Designing a minibinder for TonB

A lone cysteine sits on a helix of the target, the energy transducer TonB from Paracoccaceae. The starting minibinder lays its second helix across this region and pairs its second strand with a target strand. Nothing here draws on binding measurements; every structure and effect is a computed prediction.

Target: MGSASTDAMSSVIELRAHMRPDGGVERVEMLSANGPSEAGNRTAYETARRAVMRCAQNGALPADKYEQWQQIDMTFDYNAMRLR

Starting binder: DDDDEEEEFAEALRAFLRSDDGDDEALDKLIKAAYALLAKAAFKLLPKLLNSGVTTSNVTVVVPGPAGSVEFTVRVRLKNSPVTVTVTIRGEAQ

Predicted complex (target, then binder):
């Protein structure tokens, strides 16, 4: 039986980051999760969400193009277990 | 400093590949490090594409590691822009 971490490796997670004009993240929502269990999907999503929250500040996104990056959709996908 | 996420992924990958099956701690660390590196790379590339007018970037980050392949991918899409980014992290080396 797989664990939540094992199932998270099998999860494809799509999220949407709602960005502030200053480049910070206002909030993140899960658009979809496609994995073998809900616990694994939640683990993958929470992991991706935390990574996005931490890394968005580093982006230096252009303020004059804010309407283009106000919503950023990110799909986190895996291929690790296929090749082992 | 910019290498911290890459080094964390390399360390987590080595630990995962040395671990026995079912080592949840090693796997959890690998997933966390992978997603951090993917997010970092994506957010460093987005401003470059937005400023340059280039609409697509596919980047592979190769991290030294043992034989066997792990690949993690993030794909980025924007609501009001044709810009897309794909970042793939791959472990490489025997």
């Amino acid at each position: 039986m797989g664990s939540a971490s094992t199932d998270a490796m099998s999860s494809v997670i799509e999220l949407r980051a709602h960005m502030r004009p200053d480049g910070g993240v206002e909030r993140v929502e899960m658009l979809s999760a496609n994995g073998p269990s809900e616990a694994g999907n939640r683990t993958a999503y929470e992991t991706a969400r935390r990574a996005v929250m931490r890394c968005a500040q580093n982006g230096a996104l252009p303020a004059d193009k804010y309407e283009q990056w106000q919503q950023i959709d990110m799909t986190f996908d895996y291929n690790a277990m296929r090749l082992r | 400093d910019d290498d911290d996420e890459e080094e964390e992924f390399a360390e987590a990958l080595r630990a995962f590949l040395r671990s026995d099956d079912g080592d949840d701690e090693a796997l959890d660390k690998l997933i966390k490090a992978a997603y951090a590196l993917l997010a970092k790379a994506a957010f460093k590339l987005l401003p470059k594409l937005l400023n340059s007018g280039v609409t697509t970037s596919n980047v592979t980050v190769v991290v030294p590691g043992p034989a066997g392949s792990v690949e993690f991918t993030v794909r980025v899409r924007l609501k009001n822009s044709p810009v897309t980014v794909t970042v793939t992290i791959r472990g490489e080396a025997q």

Each candidate makes swaps in the binder and is compared with the current lead, initially the starting design.

1. What happens with A39R and R75L? The candidate is predicted to bind more weakly. R39 keeps alanine's contacts with target A51 and C55 and reaches V52, but binder F43 loses target V52 and A56, suggesting crowding. L75 also gives up arginine's salt bridge to target D77, so either swap could be responsible.

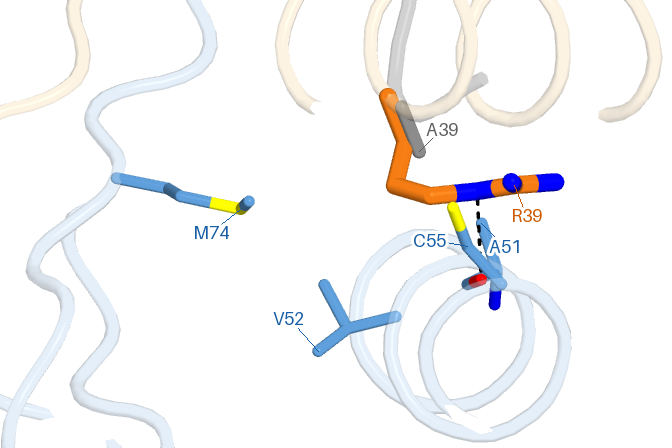
A39R near target A51, V52 and C55, with the old side chain gray, the new one orange and target residues blue. The close-ups each come from a single predicted structure, whose polar contacts are dashed; the description keeps to bonds found in a majority of the models.

2. How do I31A and L50F fare? Predicted binding holds steady. Alanine only grazes the patch isoleucine covered at target A8, M9 and T47. F50 keeps leucine's hold on target P62, Q68 and W69 and adds L61 and K65. A loss and a gain may cancel.

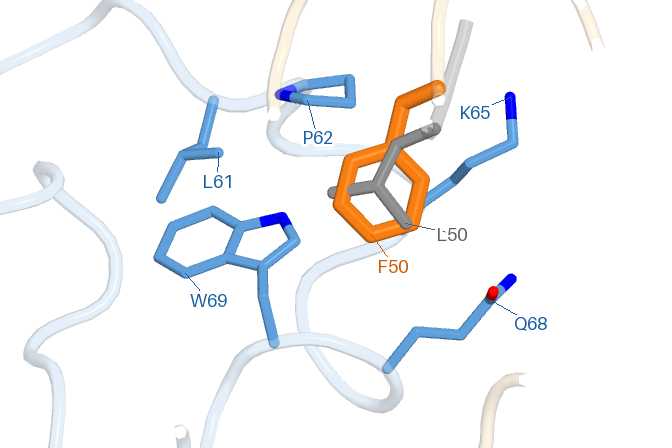
L50F with target L61, P62, K65, Q68 and W69.

3. What about P47A with N51D? The pair is predicted to bind about as tightly. A47 retains proline's contact with target L61 but loses A60, while D51 meets target P62 as asparagine did. Neither original side chain appears essential.

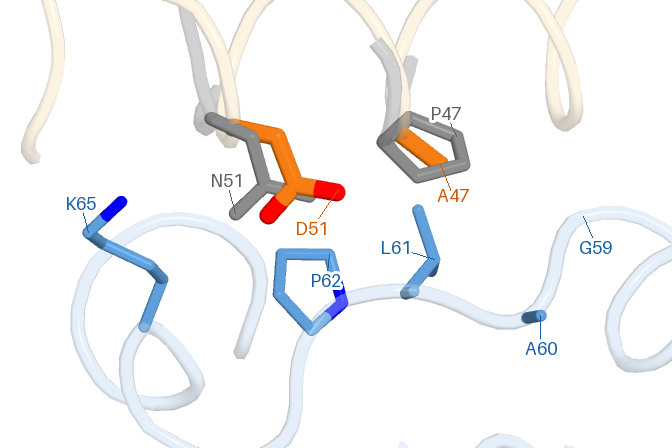
P47A and N51D beside target A60, L61 and P62.

4. What follows from L46G and L50V? Together they are predicted to diminish binding sharply. Glycine abandons leucine's contact with target I72, which binder F43 loses too. V50 touches target P62 and K65 but no longer Q68 or W69. Shrinking both leucines probably leaves this hydrophobic surface poorly covered.

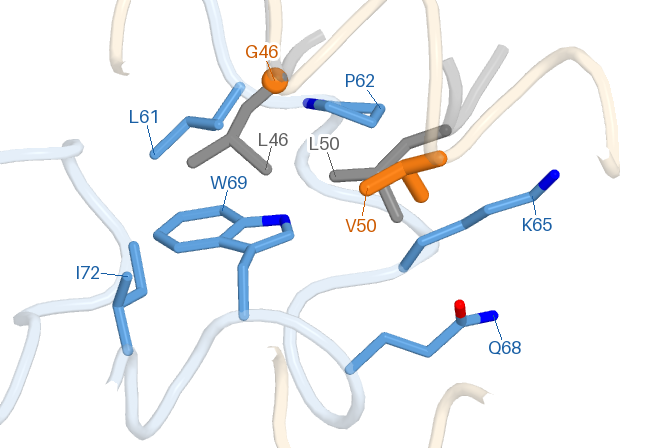
L50V and L46G near target P62, Q68, W69 and I72.

5. Do K40F and F72M change anything? Predicted binding is essentially unchanged. Like lysine, F40 only brushes target C55. Position 72 stays hydrophobic and trades target M9 for Y78, apparently an even exchange.

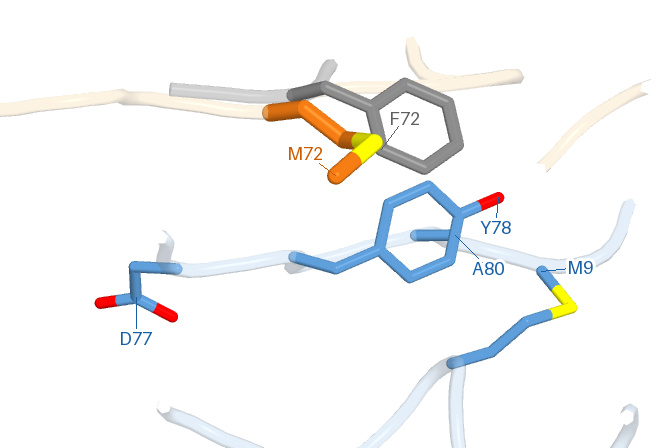
F72M with target M9 and Y78.

6. Where do I31V and L50N take the design? It is predicted to bind more weakly. V31 keeps target M9 but loses A8 and T47. N50 makes a backbone hydrogen bond to target K65 but leaves P62, Q68 and W69. Since an even smaller residue at 31 was tolerated alongside F50, the lost hydrophobic cover at 50 is the likelier cause.

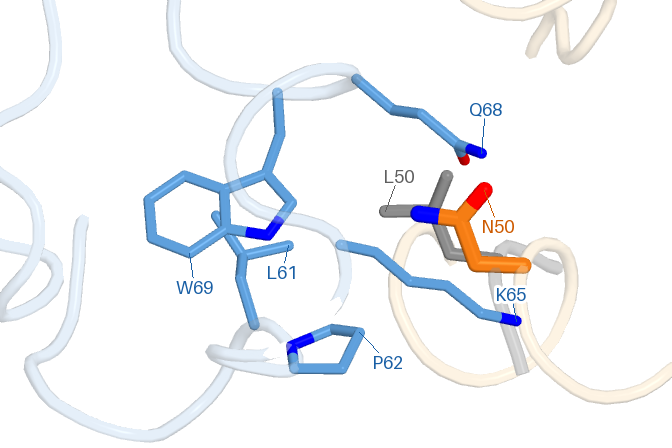
L50N near target P62, K65, Q68 and W69.

7. How does the binder take S69G and R75T? Binding is predicted to stay level. G69 forms a backbone hydrogen bond with target M81, where serine merely grazed L83. Binder T75 keeps its backbone pairing with target T75 but loses the salt bridge to D77. That bridge may be dispensable, or the new bond may compensate.

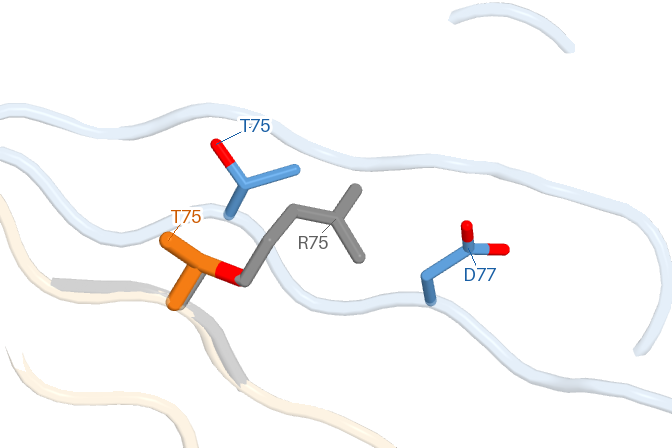
R75T opposite target T75 and D77.

8. What comes of N80S and S81D? These loop swaps are predicted to diminish binding. N80 hydrogen-bonded to the backbone of target E67, and S81 to target Q68; their replacements hardly reach either. The shorter serine may fall short, and aspartate may be unwelcome near the acidic E67.

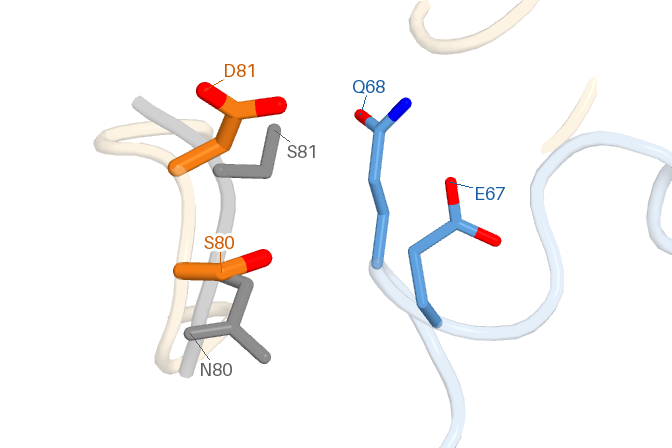
N80S and S81D beside target E67 and Q68.

9. And leucine at two sites, I31L and P47L? No real change in binding is predicted. L31 keeps target M9 and T47 but drops A8, and L47 keeps target L61 but drops A60. Both positions seem to accept other nonpolar shapes.

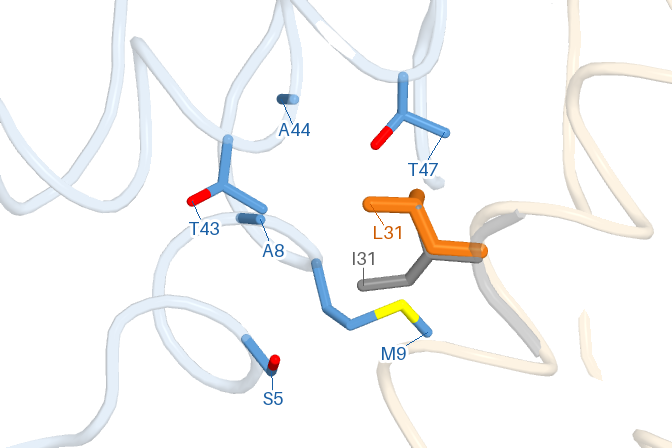
I31L near target A8, M9 and T47.

10. What do A36I and G65I do? They are predicted to boost binding, and this candidate becomes the current lead. Alanine scarcely reached the target helix, whereas I36 rests against its A51 and R54, plausibly filling a gap. Binder D28 also gains a hydrogen bond to target S5. Position 65 has no lasting target contact before or after, though an indirect contribution remains possible.

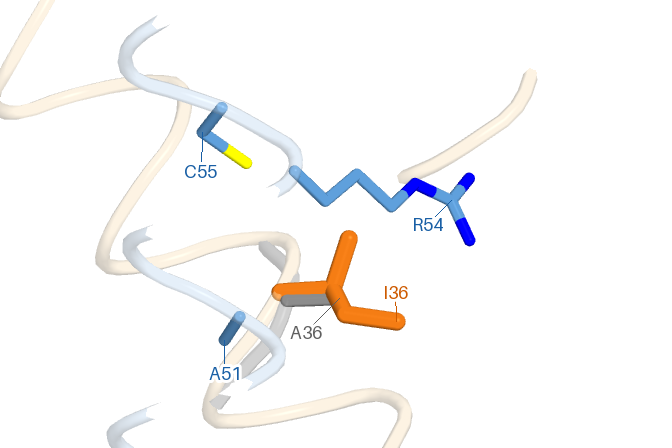
A36I with target A51, R54 and C55.

11. What is the effect of V76P and R77N? The candidate is predicted to bind far more weakly, and its pose shifts. Position 76 loses target M74, position 77 loses its backbone bond to target D73, and binder E71 unpairs from target N79. Proline lacks a backbone NH and fits strands poorly, so it probably disrupts the pairing, although it is not tested alone.

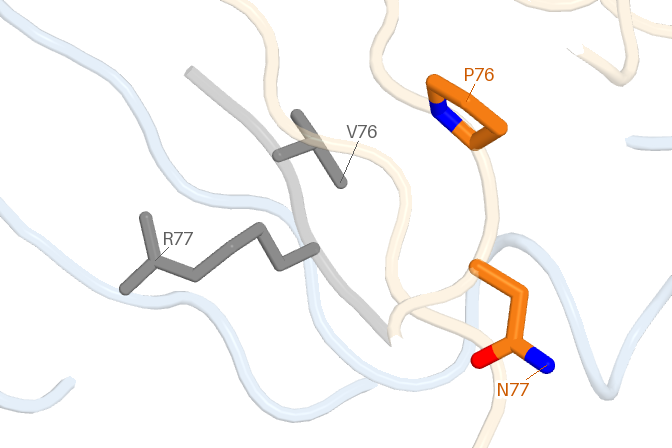
R77N and V76P, with the old binder laid onto the new pose and no target residue close enough to draw.

12. How do V61I and F72Y compare? This candidate is predicted to bind more tightly and becomes the current lead. F72 touched target M9 and Y78, while tyrosine keeps only Y78, and position 61 stays off the interface. Next door, binder E71 gains side-chain contact with target N79 and a backbone bond to A80. The strand may sit better, but neither swap's own contacts explain the gain.

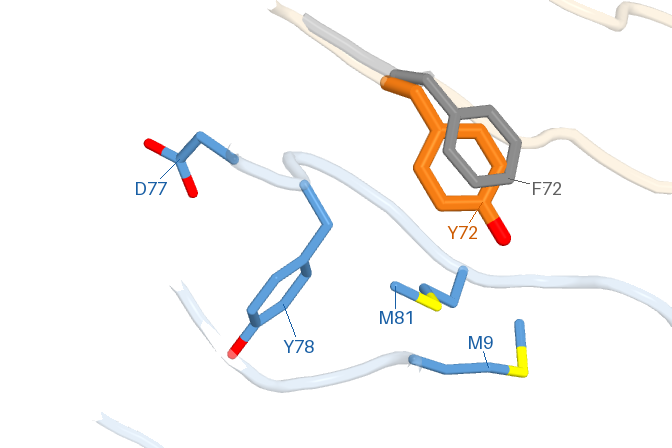
F72Y near target M9 and Y78.

13. Do V59I and V63I matter? Predicted binding stays where it was. Both lie on the binder's first strand, and neither holds a target contact as valine or isoleucine, consistent with the lack of effect.

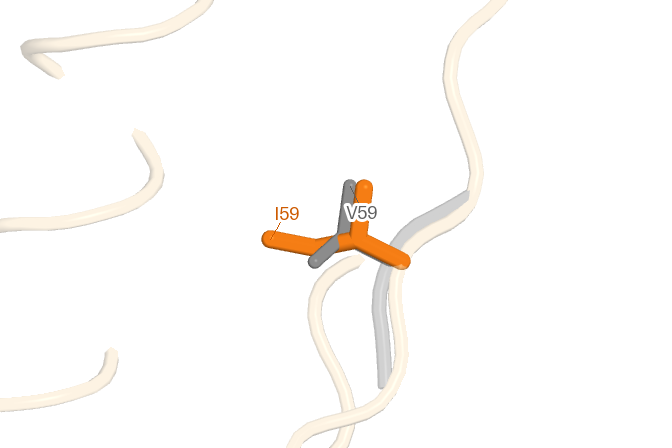
V59I, with no target residue close enough to draw.

14. What if V63I comes with A67E? The candidate is predicted to bind about equally well. I63 remains away from the target. In a binder loop, E67 forms a salt bridge with target R84, where alanine made no contact, but binder E71 loses its bond to target A80. A bridge to the chain's end may be worth little.

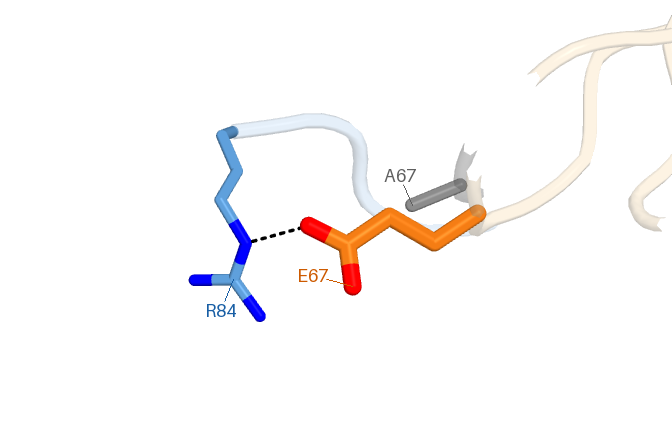
A67E with target R84.

15. And V62T with A67E? Again, binding is predicted to be similar. Neither binder position keeps a target contact, before or after. The bridge to target R84 does not recur, suggesting it is unreliable.

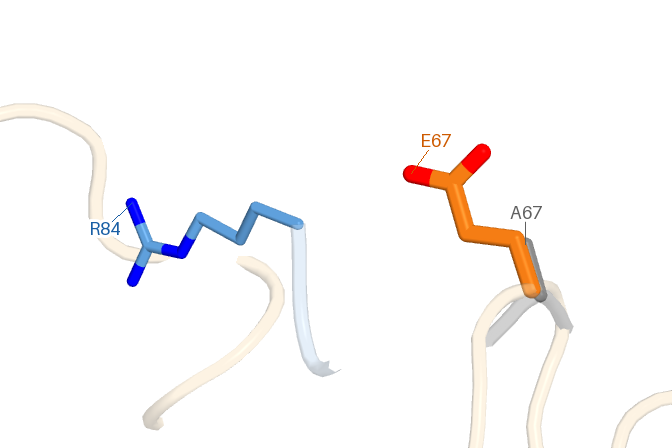
A67E and target R84.

16. What results from S69G and K79V? They leave predicted binding about the same. G69 preserves the backbone bond that serine now makes with target R82. V79 touches target Q71 as lysine did and adds a backbone bond to it, while binder E71 loses its bond to target A80, a possible offset.

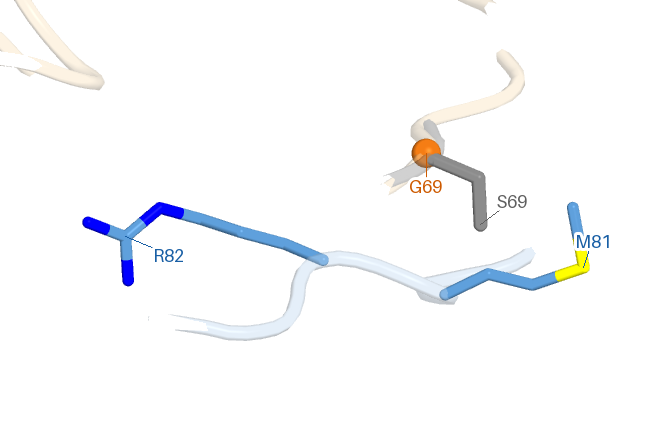
S69G beside target M81 and R82.

17. How do Y72F and K79I play out? Predicted binding is comparable. F72 regains target M9 while keeping Y78. I79 keeps target Q71, pairs with its backbone and reaches R16 and D73, but the bond from binder E71 to target A80 disappears. Extra contacts need not mean a better design.

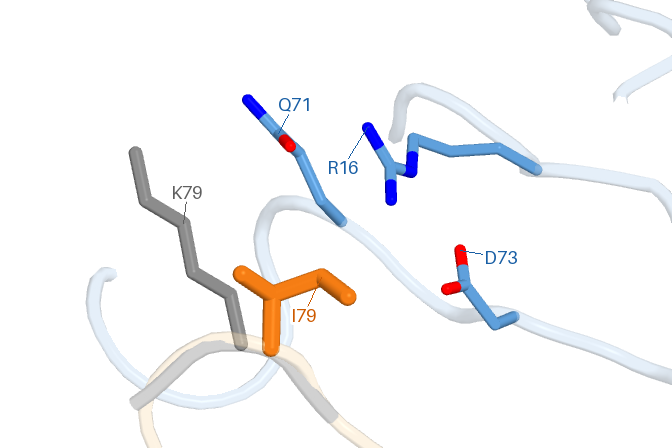
K79I with target R16, Q71 and D73.

The best design overall is candidate 12, carrying A36I, V61I, G65I and F72Y. It has a confidently modelled interface and is predicted to bind more tightly than the start.

Final binder: DDDDEEEEFAEALRAFLRSDDGDDEALDKLIKAAYILLAKAAFKLLPKLLNSGVTTSNVTIVVPIPAGSVEYTVRVRLKNSPVTVTVTIRGEAQ

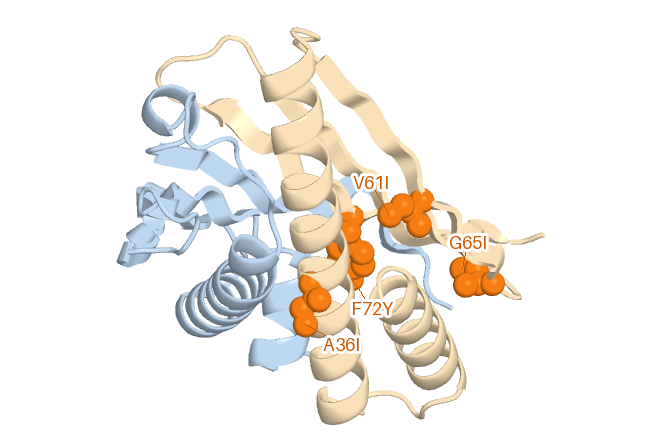
The final complex, with the target pale blue, the binder pale orange and side chains changed from the start as orange spheres.

What does this target want? The predictions favor a largely hydrophobic face on the binder's second helix. Y35 and L38 cover target F76, and F43 lies among target V52, C55, I72 and M74, though none of these binder residues is varied. Both gains come from paired swaps: isoleucine at 36, against target A51 and R54, is the clearest addition, while the case for tyrosine at 72 is less certain. Position 39 seems best kept small, 46 as leucine, and 50 large and hydrophobic enough to reach target W69. Positions 31 and 47 are more forgiving.

The predictions also favor an unbroken binder strand from 69 to 77, paired with the target backbone, with V74 and V76 against target M74. Beyond it, binder N80 and S81 supply hydrogen bonds to target E67 and Q68. Salt bridges from binder positions 67 and 75 show no clear benefit. The changes to avoid, each seen only as part of a pair, are proline within that strand, shrinking both leucines at 46 and 50, a small polar residue at 50, arginine at 39, and loop swaps that remove the bonds from 80 and 81.